Designing a minibinder against a DUF4279 domain-containing protein from Bacillales

Target sequence: MSLASYIGCNVEIPLTDPDSNDVIVFGPCFSDESMLEIVQDYQFQTNYTYEVSTNWGIELVEWQNVKEKKEAKEKLLTLCKIMESYLEDGDYFELFSCWVGDEDKERVGELNLKINHFNIDELCIPERTLVRIEK

Starting binder sequence: VKIDKEKVKEALEYLNAYTRYDLEKIEDKKEAKRFDRAAKAAEAFANLVLKGRKNSKKNKERIIKGLKILLERYKDDEEFYDALSSLLKLAENS

Computed backbone of the complex, before any changes:
């Protein structure tokens, strides 16, 4: 069972080379464009949807081991840095992570963040949490 | 409809039970990445089939390639191989 991460935003982002080894990519990655349509329809209010994980999604929970937490924190911080370069002030993006197959399930939580104004070590972002991240 | 949903669910059960576990046993990083991508593509495709949704035509070849990698890896597991073969037939007709 695989954890996927998706973003929604109102800016168009160039797709990443499928062979990229980057920490964050913009795809589909292992999901399908049809899955992106589902996520957009059920979870997001923005116009463009991308998958941003190649091997495992972004989840921050207390029961993760040290390595898992470090990897997820690196992914979230890298994603925010990249999105800051694309977004205008006051714009935002949406982040939603779920088990593959749960893209159309009711979200279990919502969170609002502002780029560069959150403590990464205090965040809790379980699966099926809609995270709005504002510039 | 000619889709055997029970066989698709069976494939998902095997994918969920074995592939992450078997990924950890692959020492070559390039081979591990190739296997991981194949397993995840099959998982995503099986989920689309169960939801009654069509896969993107531009992903058809990626899904087929991934399923063939898995079929070779699991050729000695008769039940898993049979389930993957059913998925491959569906992907080829998608």
């Amino acid at each position: 069972m695989s954890l996927a991460s998706y973003i929604g935003c109102n800016v168009e982002i160039p797709l990443t080379d499928p062979d990229s080894n980057d920490v964050i990519v913009f795809g589909p990655c292992f999901s399908d464009e049809s899955m992106l349509e589902i996520v957009q329809d059920y979870q997001f209010q923005t116009n463009y949807t991308y998958e941003v994980s190649t091997n495992w999604g972004i989840e921050l929970v207390e029961w993760q081991n040290v390595k898992e937490k470090k990897e997820a924190k690196e992914k979230l911080l890298t994603l925010c840095k990249i999105m800051e370069s694309y977004l205008e002030d006051g714009d935002y993006f949406e982040l939603f992570s779920c088990w593959v197959g749960d893209e159309d399930k009711e979200r279990v939580g919502e969170l609002n963040l502002k780029i560069n104004h959150f403590n990464i070590d205090e965040l809790c972002i379980p699966e099926r949490t809609l995270v709005r991240i504002e510039k | 409809v000619k889709i055997d949903k029970e066989k698709v669910k069976e494939a998902l059960e095997y994918l969920n039970a074995y592939t992450r576990y078997d990924l950890e046993k692959i020492e070559d990083k390039k081979e591990a990445k190739r296997f991981d991508r194949a397993a995840k593509a099959a998982e995503a495709f099986a989920n689309l089939v169960l939801k009654g949704r069509k896969n993107s035509k531009k992903n058809k070849e990626r899904i087929i390639k991934g399923l063939k990698i898995l079929l070779e890896r699991y050729k000695d597991d008769e039940e898993f191989y049979d389930a993957l073969s059913s998925l491959l037939k569906l992907a080829e007709n998608s």

The site on this DUF4279 protein includes the target's N-terminus, its loops around S20, N55 and V100, and its acidic stretch from D32 to E37. The 94-residue binder meets it mainly through helix 2, with help from helices 1 and 3 and the loop leading into helix 3. All structures and effects on binding here come from computation, not experiment.

Each candidate is made from the baseline, the best design so far, and compared with it. Residues belong to the binder unless marked as the target's.

Problem: True or false: K40->Q, in helix 2, is predicted to cost the binder some of its binding.

Solution: True, much is lost. K40 lies against target S2, F30 and N55 and hydrogen bonds to the backbone of the last. With the shorter, neutral glutamine, the binder cannot be placed reliably, which suggests that lysine's reach or charge matters. The baseline stays.

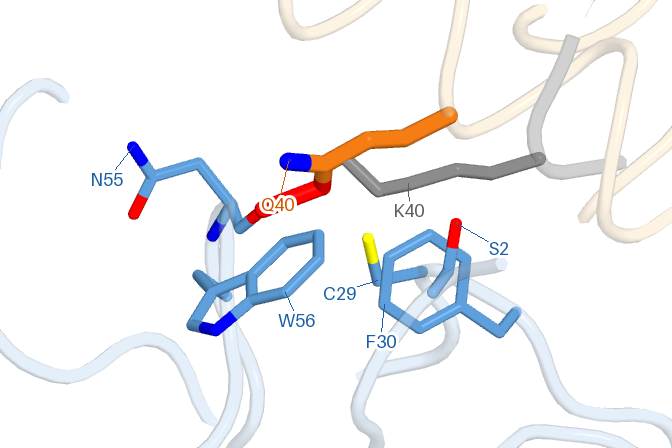
K40->Q near target S2, F30 and N55, with the old side chain gray, the new one orange and target residues blue. Dashes in these pictures mark polar contacts in a single prediction; the text follows the consensus of the predictions, so the two can differ.

Problem: If K40->W and the loop mutation S56->H are made, would you expect a stronger or weaker binder?

Solution: Far weaker, by prediction. No dependable complex emerges to compare with the baseline, where S56 touches target D32 and E33. A bulky ring may fit poorly in place of the slender K40, but the two effects cannot be separated. Neither mutation is kept.

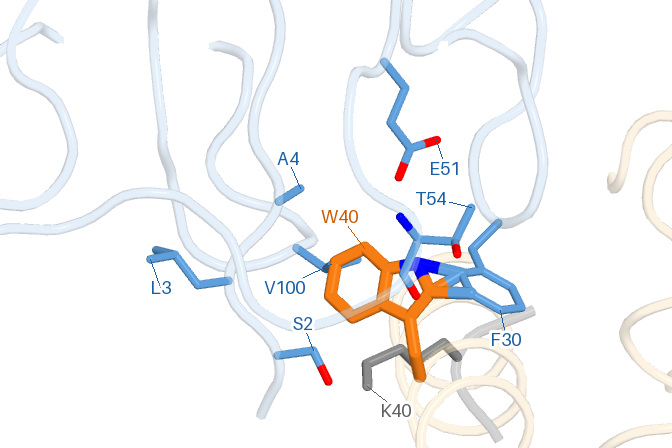
K40->W among target S2, L3, A4, F30 and V100.

Problem: Is predicted binding lost with K40->G and E43->M, both in helix 2?

Solution: Yes, it declines sharply. Glycine removes the lysine side chain, and methionine cannot reproduce the hydrogen bonds from E43 to the side chain and backbone of target S2. Either loss could matter, and the bound arrangement is too uncertain to say more. Both are discarded.

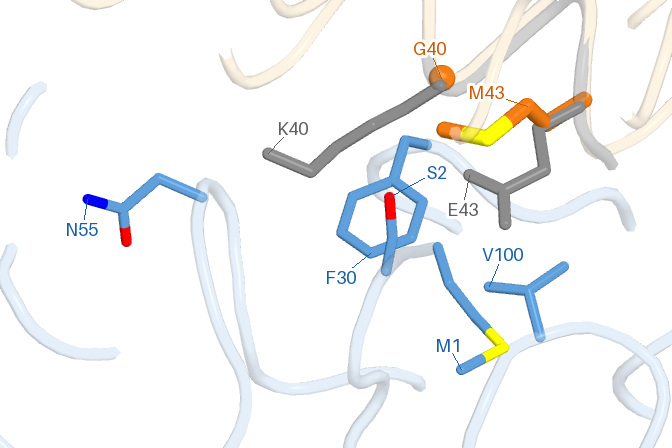
K40->G and E43->M laid onto the baseline's pose, near target M1, S2, F30, N55 and V100.

Problem: Will S56->K, in the loop, let the modelled binder engage the target more strongly?

Solution: Yes, more strongly. Serine rests on target E33 and bonds through its backbone to target D32, whereas lysine reaches target E37 for a salt bridge. A positive charge plausibly suits this acidic stretch. Elsewhere, R20 gains a salt bridge to target E68 and N16 a backbone-to-backbone bond with target M1, while K40 lets go of target N55. This candidate becomes the baseline.

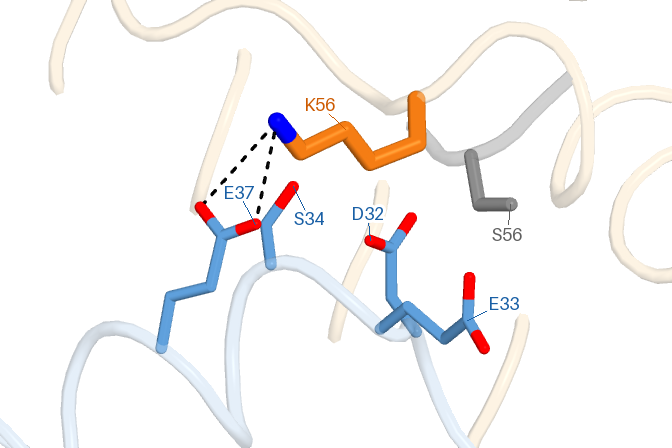
S56->K beside target D32, E33, S34 and E37.

Problem: True or false: R20->Y in helix 1, with I63->K in helix 3, is expected to weaken binding.

Solution: True, and by a lot. R20 lies on target W56 and pairs with target E68, while tyrosine finds no lasting partner. K63 turns a marginal contact with target D32 into a salt bridge, but may cost helix 3 some hydrophobic support. The cause is unresolved, and the baseline stands.

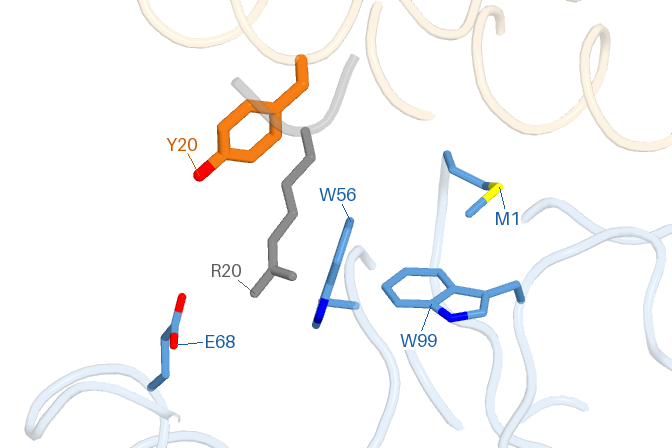
R20->Y with target M1, W56, E68 and W99.

Problem: If N59->S is made in helix 3, would you call the modelled binder stronger or weaker?

Solution: Stronger. Like asparagine, serine sits against target D32 and hydrogen bonds to it, but it also bonds to target E33. The smaller side chain may let the binder settle better, since new hydrogen bonds join T19 to target M1, N47 to target V100 and K56 to target D32. The mutation is carried forward.

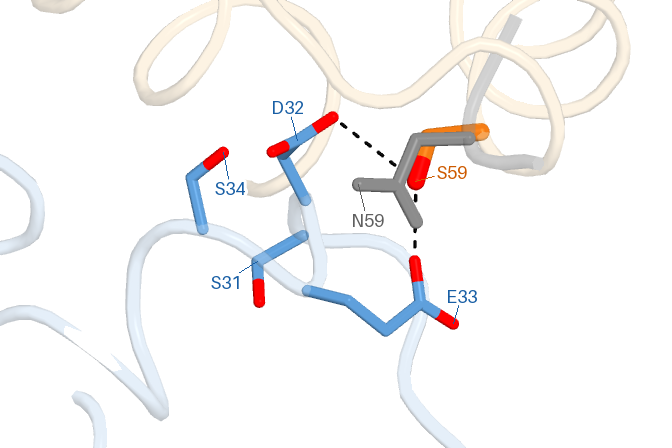
N59->S beside target S31, D32, E33 and S34.

Problem: Is computed binding lost with A32->V in helix 2 and K56->R in the loop?

Solution: Yes, it declines. Arginine repeats lysine's contacts, including the salt bridge to target E37, and valine presses on target N55, which alanine only grazes. However, L15 and K40 lose their bonds to the backbone of target M1 and L3, perhaps because added bulk disturbs the fit. Neither mutation is kept.

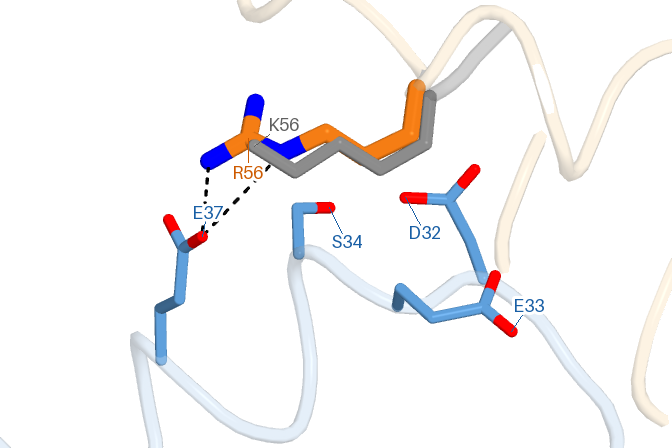
K56->R beside target D32, E33, S34 and E37.

Problem: Will N47->H, in helix 2, give a stronger predicted hold on the target?

Solution: No, about the same. Histidine preserves asparagine's hydrogen bond to the backbone of target V100 and its contact with target G101. Extra packing against target V100 brings no evident benefit, so N47 stays.

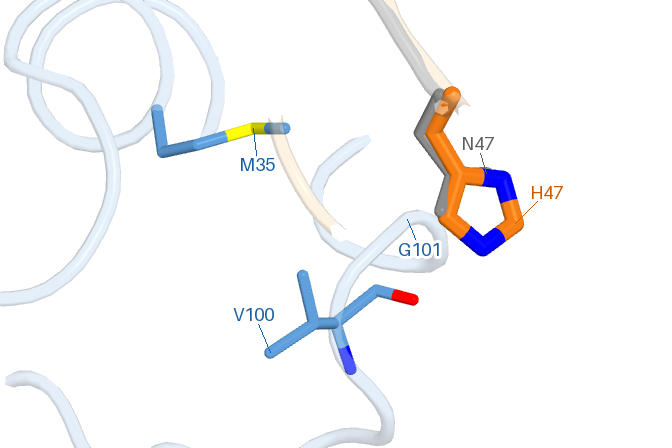
N47->H near target M35, V100 and G101.

Problem: True or false: R20->Q in helix 1, with A39->G in helix 2, costs the binder some predicted binding.

Solution: True, a great deal. In the baseline, R20 lies on target W56 and A39 just brushes target S2. The candidate has no trustworthy placement, so contacts cannot explain the result. Glycine may loosen helix 2, but it is not tested alone. The baseline is unchanged.

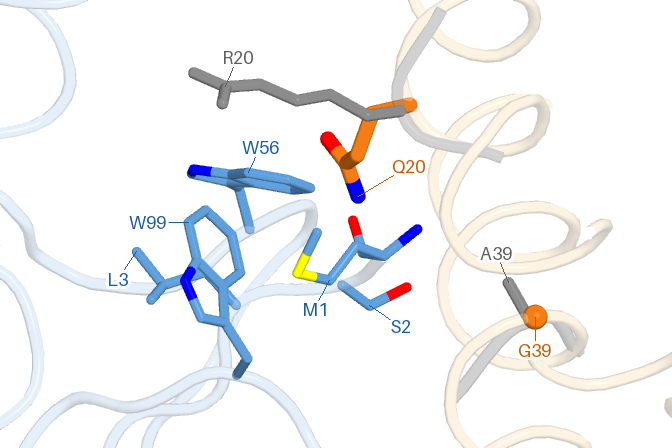
R20->Q and A39->G laid onto the baseline's pose, near target M1, S2 and W56.

Problem: With A32->L and E43->F in helix 2, would you expect a stronger or weaker binder?

Solution: Much weaker, as computed. L32 makes no stable contact. Phenylalanine still covers target M1, S2 and V100, but lacks glutamate's hydrogen bonds to target S2, and the bonds from L15 and T19 to target M1 also go. Packing alone seems insufficient at position 43, though leucine may contribute to the loss. Both are dropped.

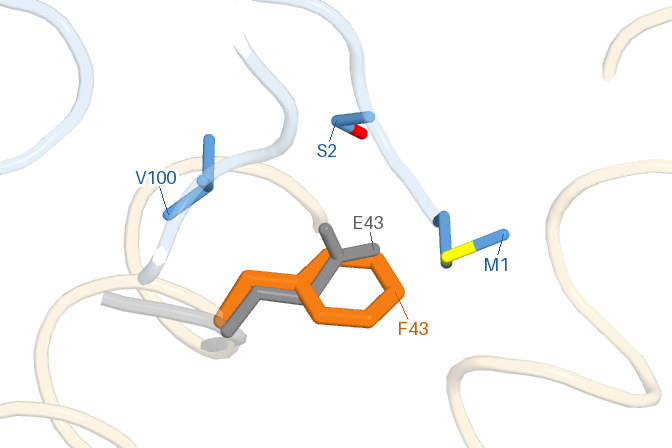
E43->F against target M1, S2 and V100.

Problem: Is predicted binding lost with D36->E in helix 2?

Solution: Yes, it falls steeply. Both acids rest against target N55, but with the longer one, K40 loses its hold on target L3 and V100, and A44 parts from target M35. The charge is unchanged, so the extra length probably unsettles helix 2 on the target. D36 stays.

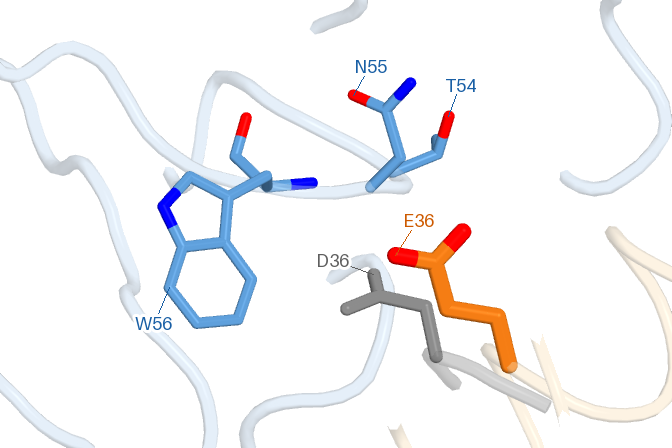
D36->E beside target T54, N55 and W56.

Problem: Will R20->G in helix 1 and K33->R in helix 2 let the modelled binder engage more strongly?

Solution: Yes, more strongly. R33 keeps lysine's hydrogen bonds to the backbone of target D19 and S20 and adds packing against the acidic target D19, though a backbone bond to target N55 goes. G20 gives up most of the contact with target W56, so arginine is evidently dispensable there. Neither mutation can be credited alone, and both enter the baseline.

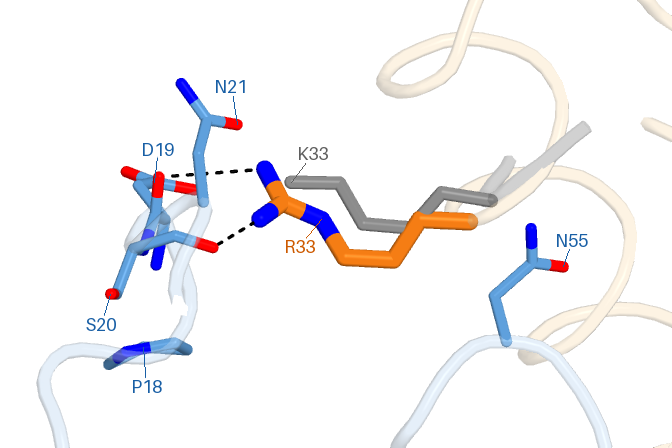
K33->R near target P18, D19, S20, N21 and N55.

Problem: True or false: T19->H in helix 1, with D36->N in helix 2, is predicted to reduce binding.

Solution: True, severely. Histidine loses threonine's hydrogen bond to the backbone of target M1, and the backbones of L15 and N16 release that residue too. Asparagine loses aspartate's bond to the backbone of target W56 and most of its contact with target N55. Either mutation could be responsible, and neither is kept.

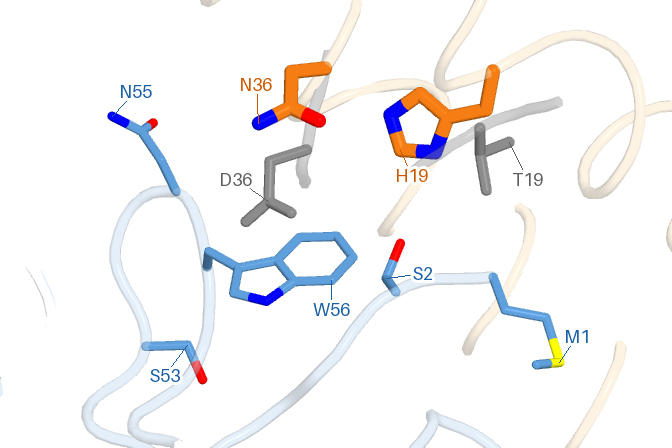
T19->H and D36->N with target M1, S2, N55 and W56.

Problem: If R62->S is made in helix 3, is the predicted binder stronger or weaker?

Solution: Weaker. Arginine lies on target F30, hydrogen bonds to the backbone of target S31 and forms a salt bridge with target E33. Serine, apparently too short, keeps none of this, and S59 also loses a bond to target E33. R62 stays.

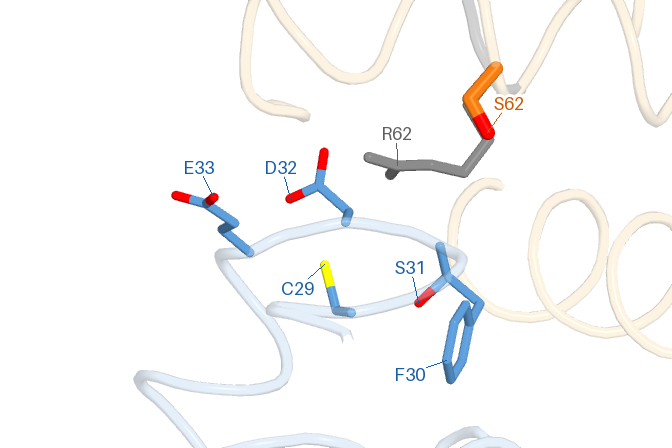
R62->S near target F30, S31, D32 and E33.

Problem: Is computed binding lost with E24->R in helix 1 and S59->D in helix 3?

Solution: No, it is preserved. R24 replaces an unfavorable charge near target E68 with a salt bridge, while D59 brings a negative charge close to target D32 and E33. K58 also takes over from R62 in pairing with target E33. A gain and a penalty may be cancelling, and the baseline stands.

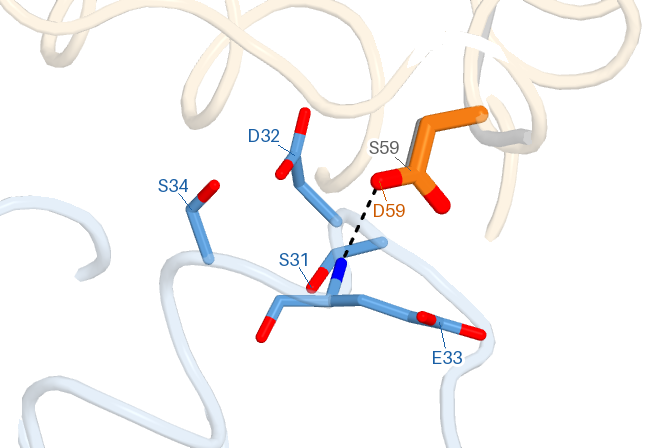
S59->D beside target S31, D32, E33 and S34.

Problem: Will K40->A, in helix 2, let the modelled binder grip the target more strongly?

Solution: No, far less strongly. In this baseline, lysine runs past target S2, A4, S31 and V100 and hydrogen bonds to the backbone of target L3. Alanine has neither the length nor the charged tip, and no convincing complex forms. As with glutamine, the result points to a need for lysine, which stays.

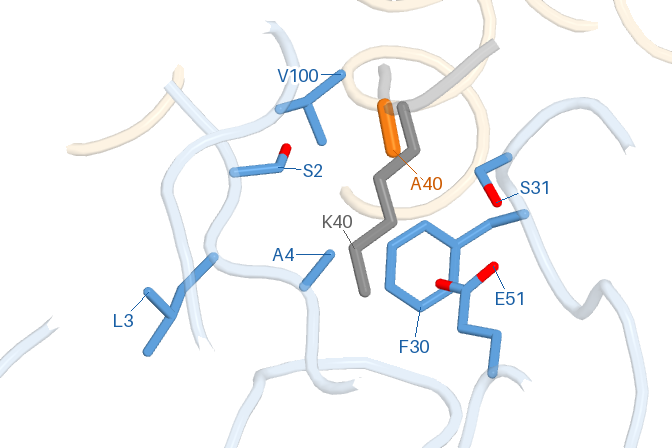
K40->A among target S2, L3, A4, S31 and V100.

Problem: True or false: E43->D, in helix 2, is expected to cost some binding.

Solution: True, the predicted loss is large. Aspartate keeps the charge but loses the hydrogen bonds to target S2 and only skims target M1, S2 and V100. The binder shifts, and L15, N16 and T19 lose their bonds to target M1. Being one carbon shorter probably leaves the acid out of reach. E43 stays.

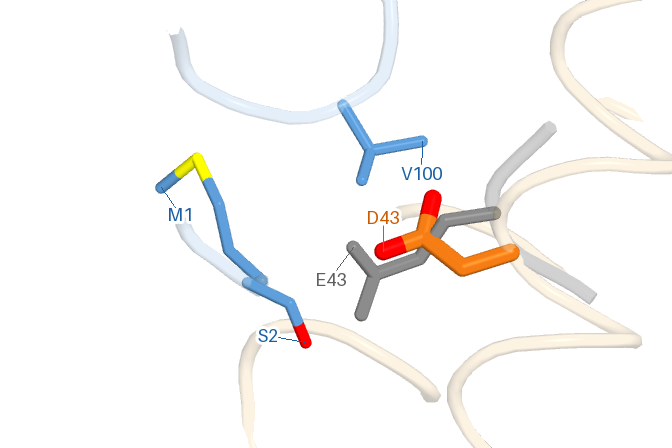
E43->D near target M1, S2 and V100.

The best design overall carries R20->G, K33->R, S56->K and N59->S. It is predicted to bind far better than the starting design, with a confidently modelled interface.

Final binder sequence: VKIDKEKVKEALEYLNAYTGYDLEKIEDKKEARRFDRAAKAAEAFANLVLKGRKNKKKSKERIIKGLKILLERYKDDEEFYDALSSLLKLAENS

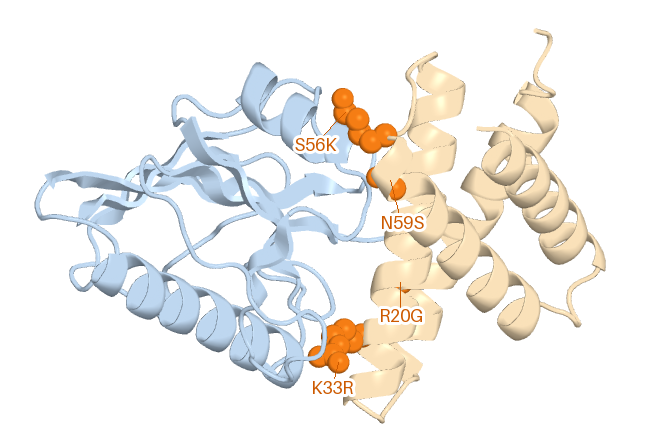
The final complex, with the target pale blue, the binder pale orange and the side chains that differ from the start as orange spheres.

The predictions favor a binder that holds the target's N-terminus and nearby loops with polar side chains of closely matched length. On helix 2, that means lysine at 40, glutamate at 43 and aspartate at 36, where even swapping one acid for the other is costly. On helix 1, L15, N16 and T19 bond to the backbone of target M1, and several poorer candidates lose some or all of those bonds.

Along the target's acidic stretch, the predictions favor lysine at 56, a small hydrogen-bonding serine at 59 and a long, positive arginine at 62. Arginine at 33 and glycine at 20 are favored as a pair, and position 47 accepts asparagine or histidine. The changes to avoid are replacing K40, resizing the acids at 36 and 43, and trimming R62. An added contact is no guarantee of better predicted binding, especially when hydrogen bonds to the target's backbone disappear elsewhere.